Designing a minibinder against a Trichoderma CFEM domain protein

A cysteine on one strand of the target meets the binder in two ways, hydrogen bonding through its backbone while lying against an aromatic ring. The target is an extracellular membrane protein from Trichoderma that contains a CFEM domain, and the sequence used may be only part of it.

Target sequence: MLPHTLISLLGFASLALTQLANINFYNTDDVCRSGLFDGCVNLPPNVCCFLQPNQLATCMDFASSNNRGIATAFSSQSGNQCAIVIEQLQSGVCVCPTGTPIISGGSWRTTSIRKRDNDEEEPCEEKMETNVFGWSENDSTWTVHKDDDATYTNVAQAIANGTSKSDIGKYIKQHGQKA

Starting minibinder, 65 residues: GYLIEVVKVDGDIPTVQATDLDTGDVVDNIVDLSGVTEKVVPVKLYDKDGRFIMTVFLREEAFEQ

Backbone model:
């Protein structure tokens, strides 16, 4: 006897509607244009990408796979990095709300489904930590994904040790993958 | 805070809209980018009284709406 759970497995991730996004956080002097960033690659909707506990960003950008959707930038409250809505932005936009590092996380939602006011503006129920470091320079971007544990850990340690962003960028260009 | 959207792109001219999340007030700005070749384009937003609100930055994806 087949369990009814097989029907729920066919309950459709709605594969044609499976959308992912990248959210990147910048603490550089050239906004979202160049320099060191960390972020979430392949972020599902309604999942909050959060920075390490002692890290804050000045700017956040957002790009979804179909170039649609709305992202939300958050600041922290009571240990929740996805608590206070700062700004919301369409795909392709970069926001730098105050010019100071106050951004602690970000999430996004699709815009193809009408929803009640404020349901998607509450703190996210699901969260994931940033999974990529990157360096942008000129027309090129290099990344180190968390799956490359050794290189990723080296970048994380260099950041924590106060290594200059320029030296971290050199390391990412040398050991990361060019996008 | 604000919701930032690119609501229209007419050739190389985007219209950027900021909606106040607390009041629902809407501000539109039209930016002519015909002479700009930058990868990230700054857009300054002003309210109806001419007061500066914020600068936002448009990446290439913003023009593909």
């Amino acid at each position: 006897m087949l369990p009814h759970t097989l029907i729920s497995l066919l309950g459709f991730a709605s594969l044609a509607l499976t959308q992912l996004a990248n959210i990147n956080f910048y603490n550089t002097d050239d906004v979202c244009r160049s320099g060191l960033f960390d972020g979430c690659v392949n972020l599902p909707p309604n999942v909050c990408c959060f920075l390490q506990p002692n890290q804050l960003a000045t700017c956040m950008d957002f790009a979804s796979s179909n170039n649609r959707g709305i992202a939300t930038a958050f600041s922290s409250q009571s240990g929740n990095q996805c608590a206070i809505v700062i700004e919301q932005l369409q795909s392709g936009v970069c926001v730098c709300p105050t010019g100071t590092p106050i951004i602690s996380g970000g999430s996004w939602r699709t815009t193809s489904i009408r929803k009640r006011d404020n349901d998607e503006e509450e703190p996210c129920e699901e969260k994931m930590e940033t999974n990529v470091f990157g360096w942008s320079e000129n027309d090129s971007t290099w990344t180190v994904h968390k799956d490359d544990d050794a290189t990723y850990t080296n970048v994380a340690q260099a950041i924590a040790n106060g290594t200059s962003k320029s030296d971290i960028g050199k390391y990412i260009k040398q050991h990361g993958q060019k996008a | 805070g604000y919701l930032i959207e690119v609501v229209k792109v007419d050739g190389d001219i985007p219209t950027v809209q900021a909606t106040d999340l607390d009041t629902g007030d809407v501000v539109d700005n039209i930016v002519d980018l015909s002479g700009v070749t930058e990868k990230v384009v700054p857009v300054k937003l002003y309210d109806k009284d001419g007061r500066f609100i914020m600068t936002v930055f448009l990446r290439e994806e913003a023009f593909e709406q």

Nothing here has been tested in the laboratory, and all structures and effects on binding are a model's predictions.

The starting binder attaches through two strands. On its first strand, Tyr2 and Ile4 pair with the target's backbone across Gln88 and Gln90. On its fifth, Phe57 and Arg59 pair with target Cys94 and Gly92, and Arg59 also forms a salt bridge with target Asp61. Each trial mutates the best binder so far, called the parent, and is compared with it.

Trial 1 makes the mutation A62N, which is computed to be unfavorable. Binder Ala62 sits in the loop after the fifth strand and rests against target Gly92. A methyl group can approach a glycine closely, and the larger, polar asparagine may fit less well. The variant has no reliably modelled pose to confirm this, and the parent stays.

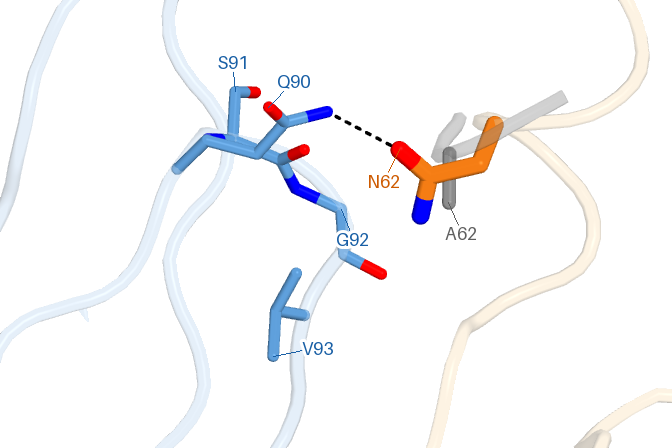
The A62N mutation, with the old side chain in gray, the new one in orange and target Gln90, Ser91, Gly92 and Val93 in blue. Only one of the repeated predictions is pictured each time, with dashes for its possible hydrogen bonds; only those that persist from model to model count as bonds in the text.

Trial 2, Y2K/F57D, ranks far worse. In the parent, Tyr2 hydrogen bonds through its backbone to target Glu87 and Gln88, while Phe57 covers target Val31, Cys94 and Cys96. An aspartate on that nonpolar patch would probably lose water without finding a partner for its charge. However, the variant cannot be placed with confidence, and the two mutations cannot be judged separately. Both are dropped.

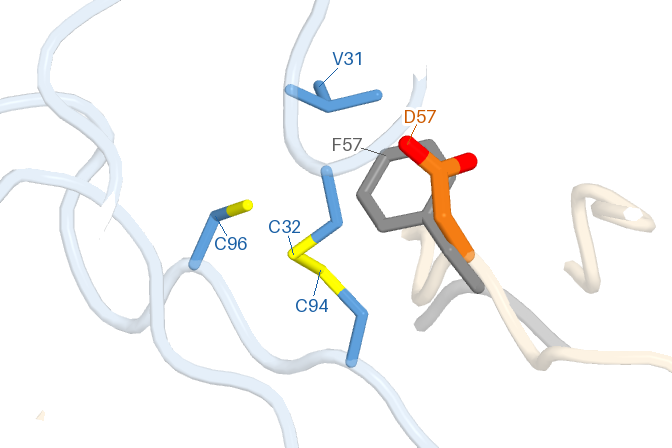
F57D beside target Val31, Cys32, Cys94 and Cys96, with the variant laid onto the parent's pose.

Trial 3 tries A62Q and gives a poorer predicted binder, so alanine remains. Glutamine carries its amide one carbon farther out than asparagine, yet the pose is again uncertain. The two results suggest that the contact with target Gly92 suits a small, nonpolar side chain.

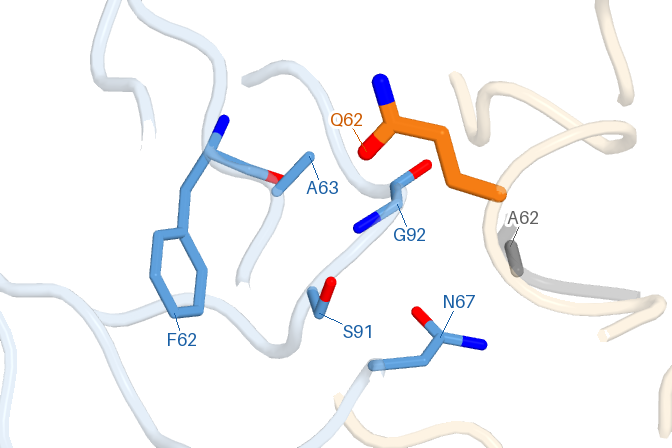
A62Q laid onto the parent's pose, near target Phe62, Ala63, Asn67, Ser91 and Gly92.

In trial 4, V56L, predicted affinity rises sharply. Valine at this fifth-strand position only grazes target Cys94 and Val95, and leucine is just as lightly engaged with Val93 and Cys94. Next door, binder Phe57 shifts its packing from target Cys94 to Cys32, while binder Arg59 loses its packing against target Asp61 but keeps the salt bridge. These small shifts do not explain so large a gain. The variant becomes the parent.

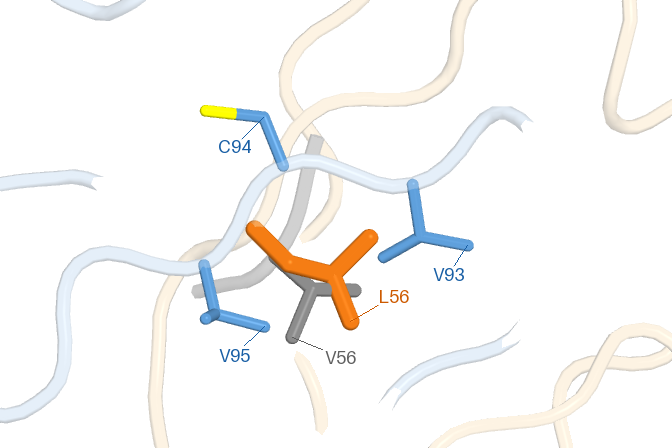
V56L alongside target Val93, Cys94 and Val95.

Trial 5 combines P14L/L56V/F57Y, and the predicted effect is positive. Binder position 14, on the second strand, has no lasting target contact with either side chain, and position 56 returns to a valine that skims the surface. Tyr57 keeps the backbone pairing and the packing on target Val31 and Cys96, and lies against Cys94 in place of Cys32. Binder Leu58 now meets target Val93, and the backbone of binder Ala62 bonds to target Gln90.

Tyrosine preserves the ring that seems to suit this patch, but no single mutation can take the credit. Leucine at 56 is evidently dispensable in this combination. All three mutations are carried forward.

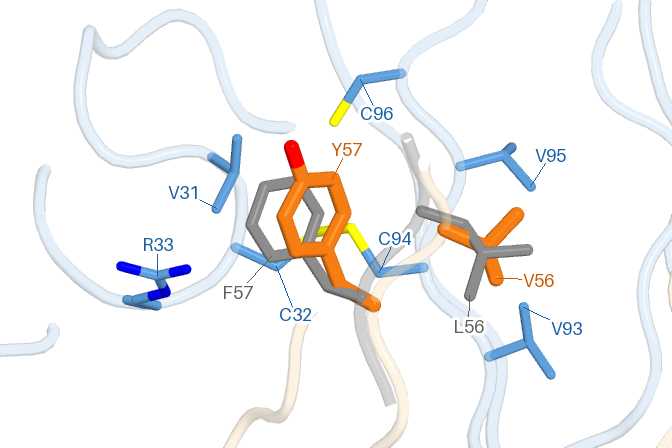
F57Y and L56V with target Val31 to Arg33 and Val93 to Cys96.

Trial 6, V6R/E61Q, is computed to be strongly unfavorable. On the binder's first strand, Arg6 keeps valine's backbone bond to target Gln90 but loses its packing there, and it brings a positive charge close to target Arg68. In the binder's loop, Gln61 retains the backbone bond to target Asn67 and adds contact with target Ala63. The contacts just gained by binder Tyr57, Leu58 and Ala62 disappear. Charge repulsion is a plausible cause, though it is not tested alone, and the parent is retained.

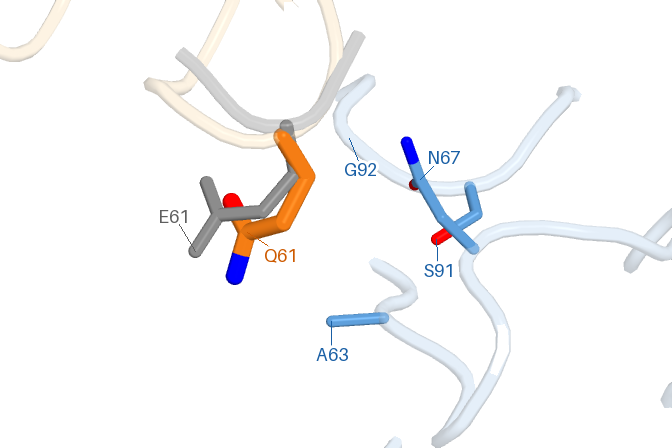
E61Q near target Ala63, Asn67, Ser91 and Gly92.

With R51N in trial 7, predicted affinity is essentially unchanged. Neither arginine nor asparagine makes a persistent target contact from this binder loop, which probably explains why removing the charge matters little. The mutation is not adopted.

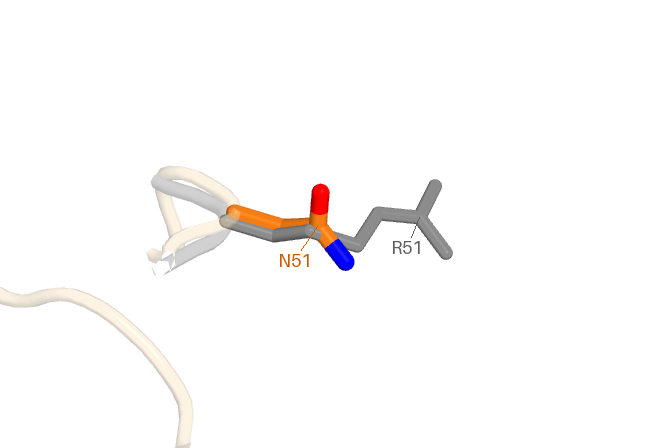
R51N, with no target residue near enough to be drawn.

Trial 8 introduces G1Y/E5Y/A62S and ranks far worse. In the parent, terminal Gly1 brushes target Ile86 and Glu87, first-strand Glu5 brushes target Ile70 and Gln90, and Ala62 engages target Gln90 and Gly92. Two new rings might crowd the first strand, or serine's hydroxyl might be unwelcome at position 62. Without a dependable pose these remain guesses, and the set is discarded.

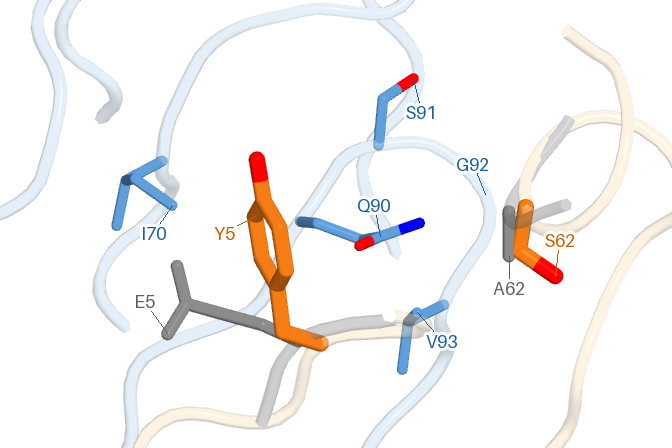
A62S and E5Y with target Ile70 and Gln90 to Val93.

Trial 9, Y57N/A62Y, yields a much poorer predicted binder and is also set aside. It takes the ring away from target Val31, Cys94 and Cys96 and puts a bulky one where alanine met target Gly92. The new contacts cannot be assigned, but the result fits a preference for a large side chain at binder position 57 and a small one at 62.

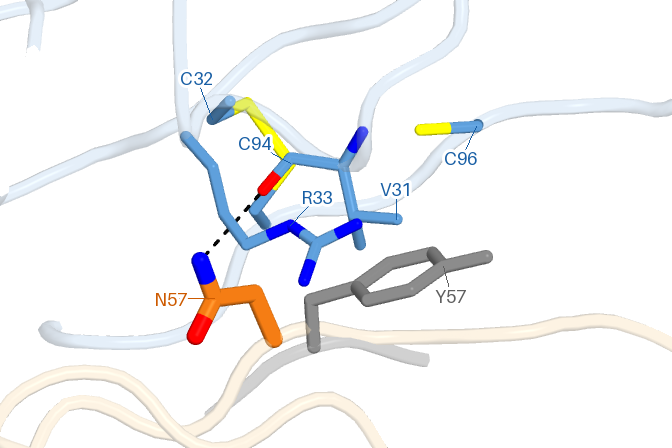
Y57N beside target Val31, Cys32, Arg33, Cys94 and Cys96.

For L21T/V56Y/R59W in trial 10, the predicted effect is strongly negative. The parent's Arg59 hydrogen bonds to target Tyr26 and the backbone of Cys32, besides forming its salt bridge with target Asp61. Tryptophan keeps the backbone pairing with target Gly92 and spreads over Cys32, Arg33, Asp61, Gly92 and Cys94, but supplies none of those polar side-chain bonds. In a binder loop, Thr21 nearly loses leucine's contact with target Gln88, while on the fifth strand Tyr56 gains packing on target Val95.

The added packing apparently cannot make up for what is lost, although the blame cannot be divided among the three mutations. None is kept.

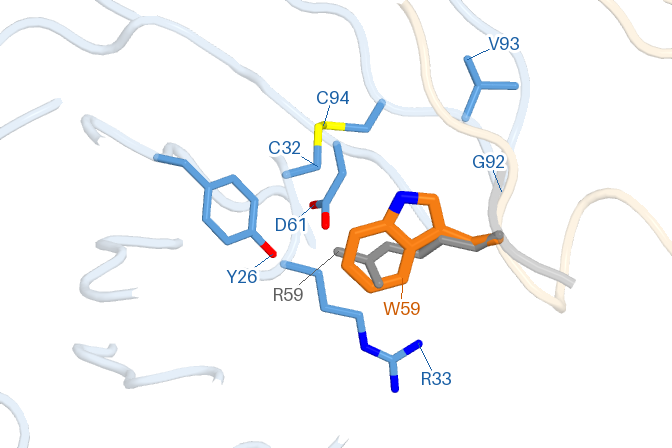
R59W among target Tyr26, Cys32, Arg33, Asp61 and Gly92 to Cys94.

Trial 11 tests E61H, and predicted affinity falls. Like the binder's glutamate, histidine bonds through its backbone to target Asn67. It also lies against target Asn67 and Gly92 and hydrogen bonds to the Gly92 backbone, while binder Ala62 loses its bond to target Gln90. The contacts give no clear reason for the decline, a reminder that a residue can touch more of the target without improving a design. Glutamate stays.

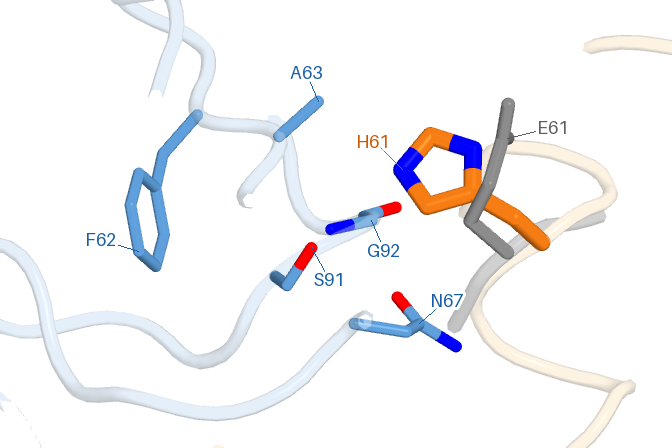
E61H near target Phe62, Ala63, Asn67, Ser91 and Gly92.

Trial 12, Y57M, ranks worse. Methionine preserves the backbone pairing with target Cys94 and the packing on Val31 and Cys94, but it leaves Cys96 and reaches Cys32 and Arg33 instead. Because this mutation stands alone, it suggests that hydrophobicity is only part of what the patch favors. A flat, rigid ring may cover it better than a flexible chain. The parent keeps Tyr57.

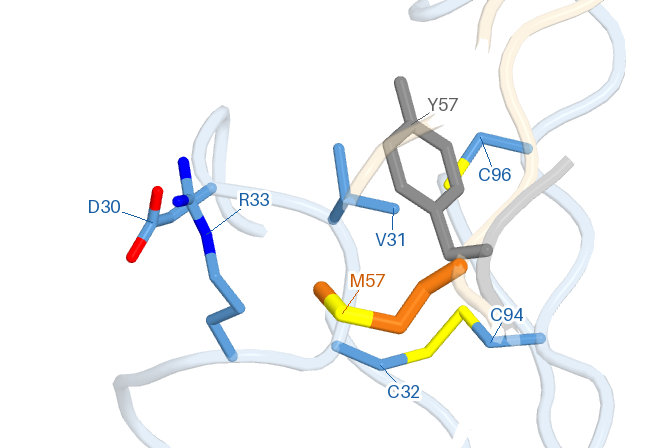
Y57M with target Asp30 to Arg33, Cys94 and Cys96.

Trial 13 brings together I4L/K39R/R59N, and predicted affinity falls steeply. Binder Leu4 maintains the strand pairing but moves its side-chain contact from target Val93 to Val95. In a binder loop, Arg39 keeps lysine's contact with target Asp139, adding a salt bridge to it and a hydrogen bond to the backbone of target Arg33. Binder Asn59 still pairs with target Gly92 but, being short and neutral, loses the links to Tyr26, Cys32 and Asp61. As in trial 10, the missing Arg59 is a likely but unproven contributor. The parent is unchanged.

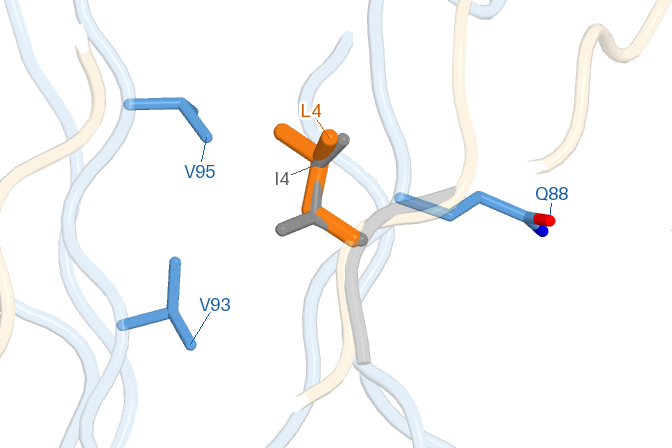
I4L beside target Gln88, Val93 and Val95.

Trial 14, T19R, is computed to be about neutral and is not carried forward. This position on the binder's second strand holds no steady contact with the target, even with arginine's longer reach.

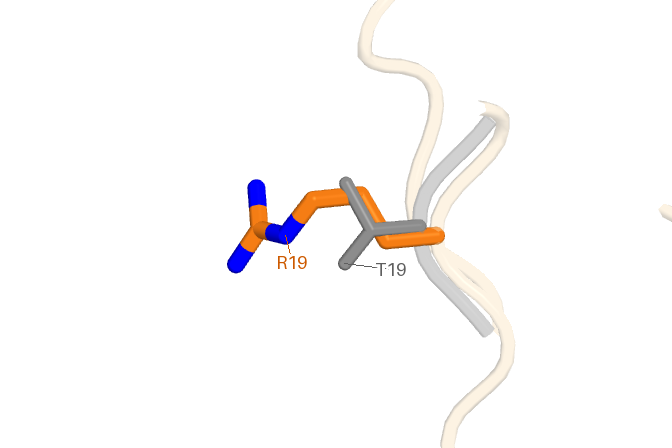
T19R, with no target residue close enough to appear.

In trial 15, G1Q/I4L/E61H gives a far poorer predicted binder. Where glycine made only glancing contact, binder Gln1 lies against target Val85 and bonds to its backbone. Binder Leu4 again trades target Val93 for Val95, His61 again reaches target Gly92, and Ala62 loses its bond to target Gln90. E61H is already predicted to be unfavorable alone. I4L now appears in two large declines, hinting that isoleucine's branching suits this strand better, though neither trial isolates it. All three are dropped.

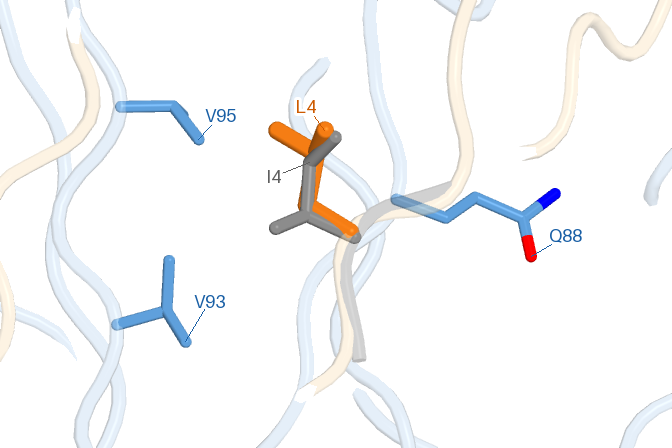
I4L in this combination, with target Gln88, Val93 and Val95.

Trial 16, N29H/E60A, is computed to be favorable. Neither binder position 29, on the third strand, nor position 60, just past the fifth, has a steady target contact before or after. The contacts change around position 60 instead. Binder Ala62 takes over from binder Glu61 in bonding to target Asn67, and binder Phe63 replaces Arg59 in packing on target Gly92. Ala62 also gives up its bond to target Gln90, so that bond is not required for a better prediction. The loop may settle differently without Glu60, but either mutation could be responsible. Both pass into the new parent.

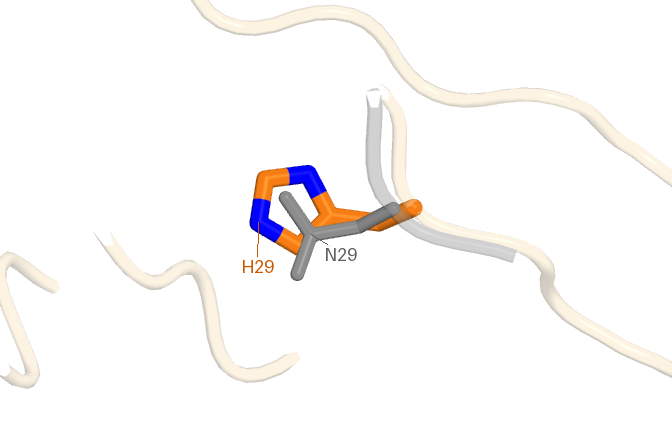
N29H, with no target residue within drawing distance.

Trial 17 makes Y2H, which ranks about the same. At this first-strand position, histidine reproduces tyrosine's hydrogen bonds to target Glu87 and Gln88. Both bonds use the binder's backbone, which probably explains the tolerance. Tyrosine is retained.

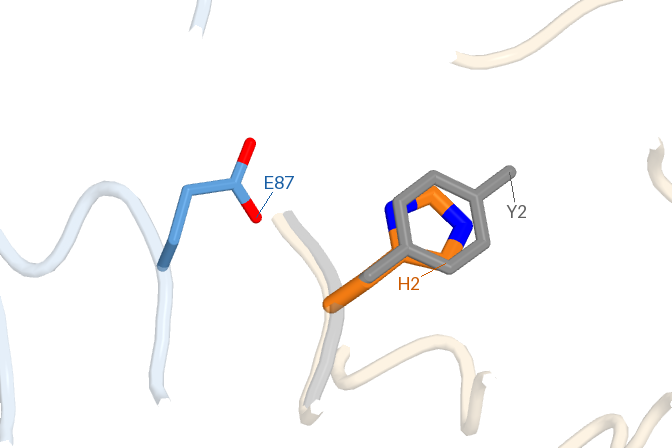
Y2H next to target Glu87.

The best design is therefore the product of trial 16, which differs from the start by P14L/N29H/F57Y/E60A. It is a far better predicted binder than the starting design, and its interface is modelled with confidence.

Final sequence: GYLIEVVKVDGDILTVQATDLDTGDVVDHIVDLSGVTEKVVPVKLYDKDGRFIMTVYLRAEAFEQ

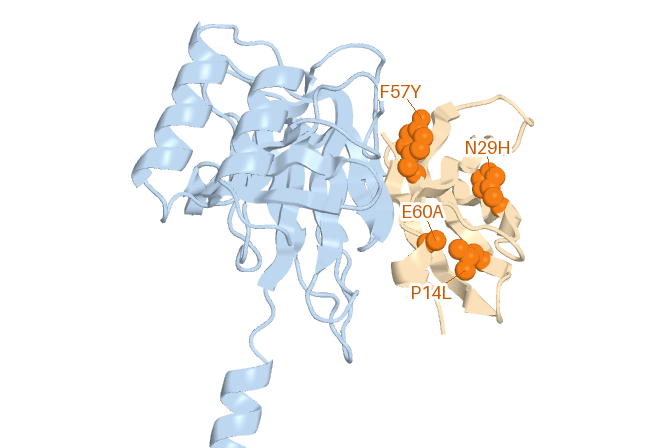
The final complex, with the target in pale blue, the binder in pale orange and the side chains that differ from the start as orange spheres.

Against this target, the predictions favor a binder that pairs its backbone with two stretches of strand, using positions 2 and 4 at target Gln88 and Gln90, and positions 57 and 59 at target Cys94 and Gly92. Nonpolar binder side chains support the pairing, with Leu3 on target Ile70 and Gln88, Ile4 on target Val93 and Leu21 on target Gln88. Position 57 does best with an aromatic ring over target Val31, Cys94 and Cys96. Position 59 appears to want arginine, which reaches target Tyr26, Cys32 and Asp61, although that evidence comes from combined mutations. In the following loop, glutamate is preferred to histidine at 61, and alanine to either amide at 62.

The predictions argue against removing the ring at binder position 57 or enlarging position 62 and, less firmly, against replacing Arg59, exchanging Ile4 for leucine or placing a positive charge near target Arg68. They tolerate histidine at position 2 and leave room for mutations outside the contact surface, provided that the strand pairing, the ring and the arginine stay in place.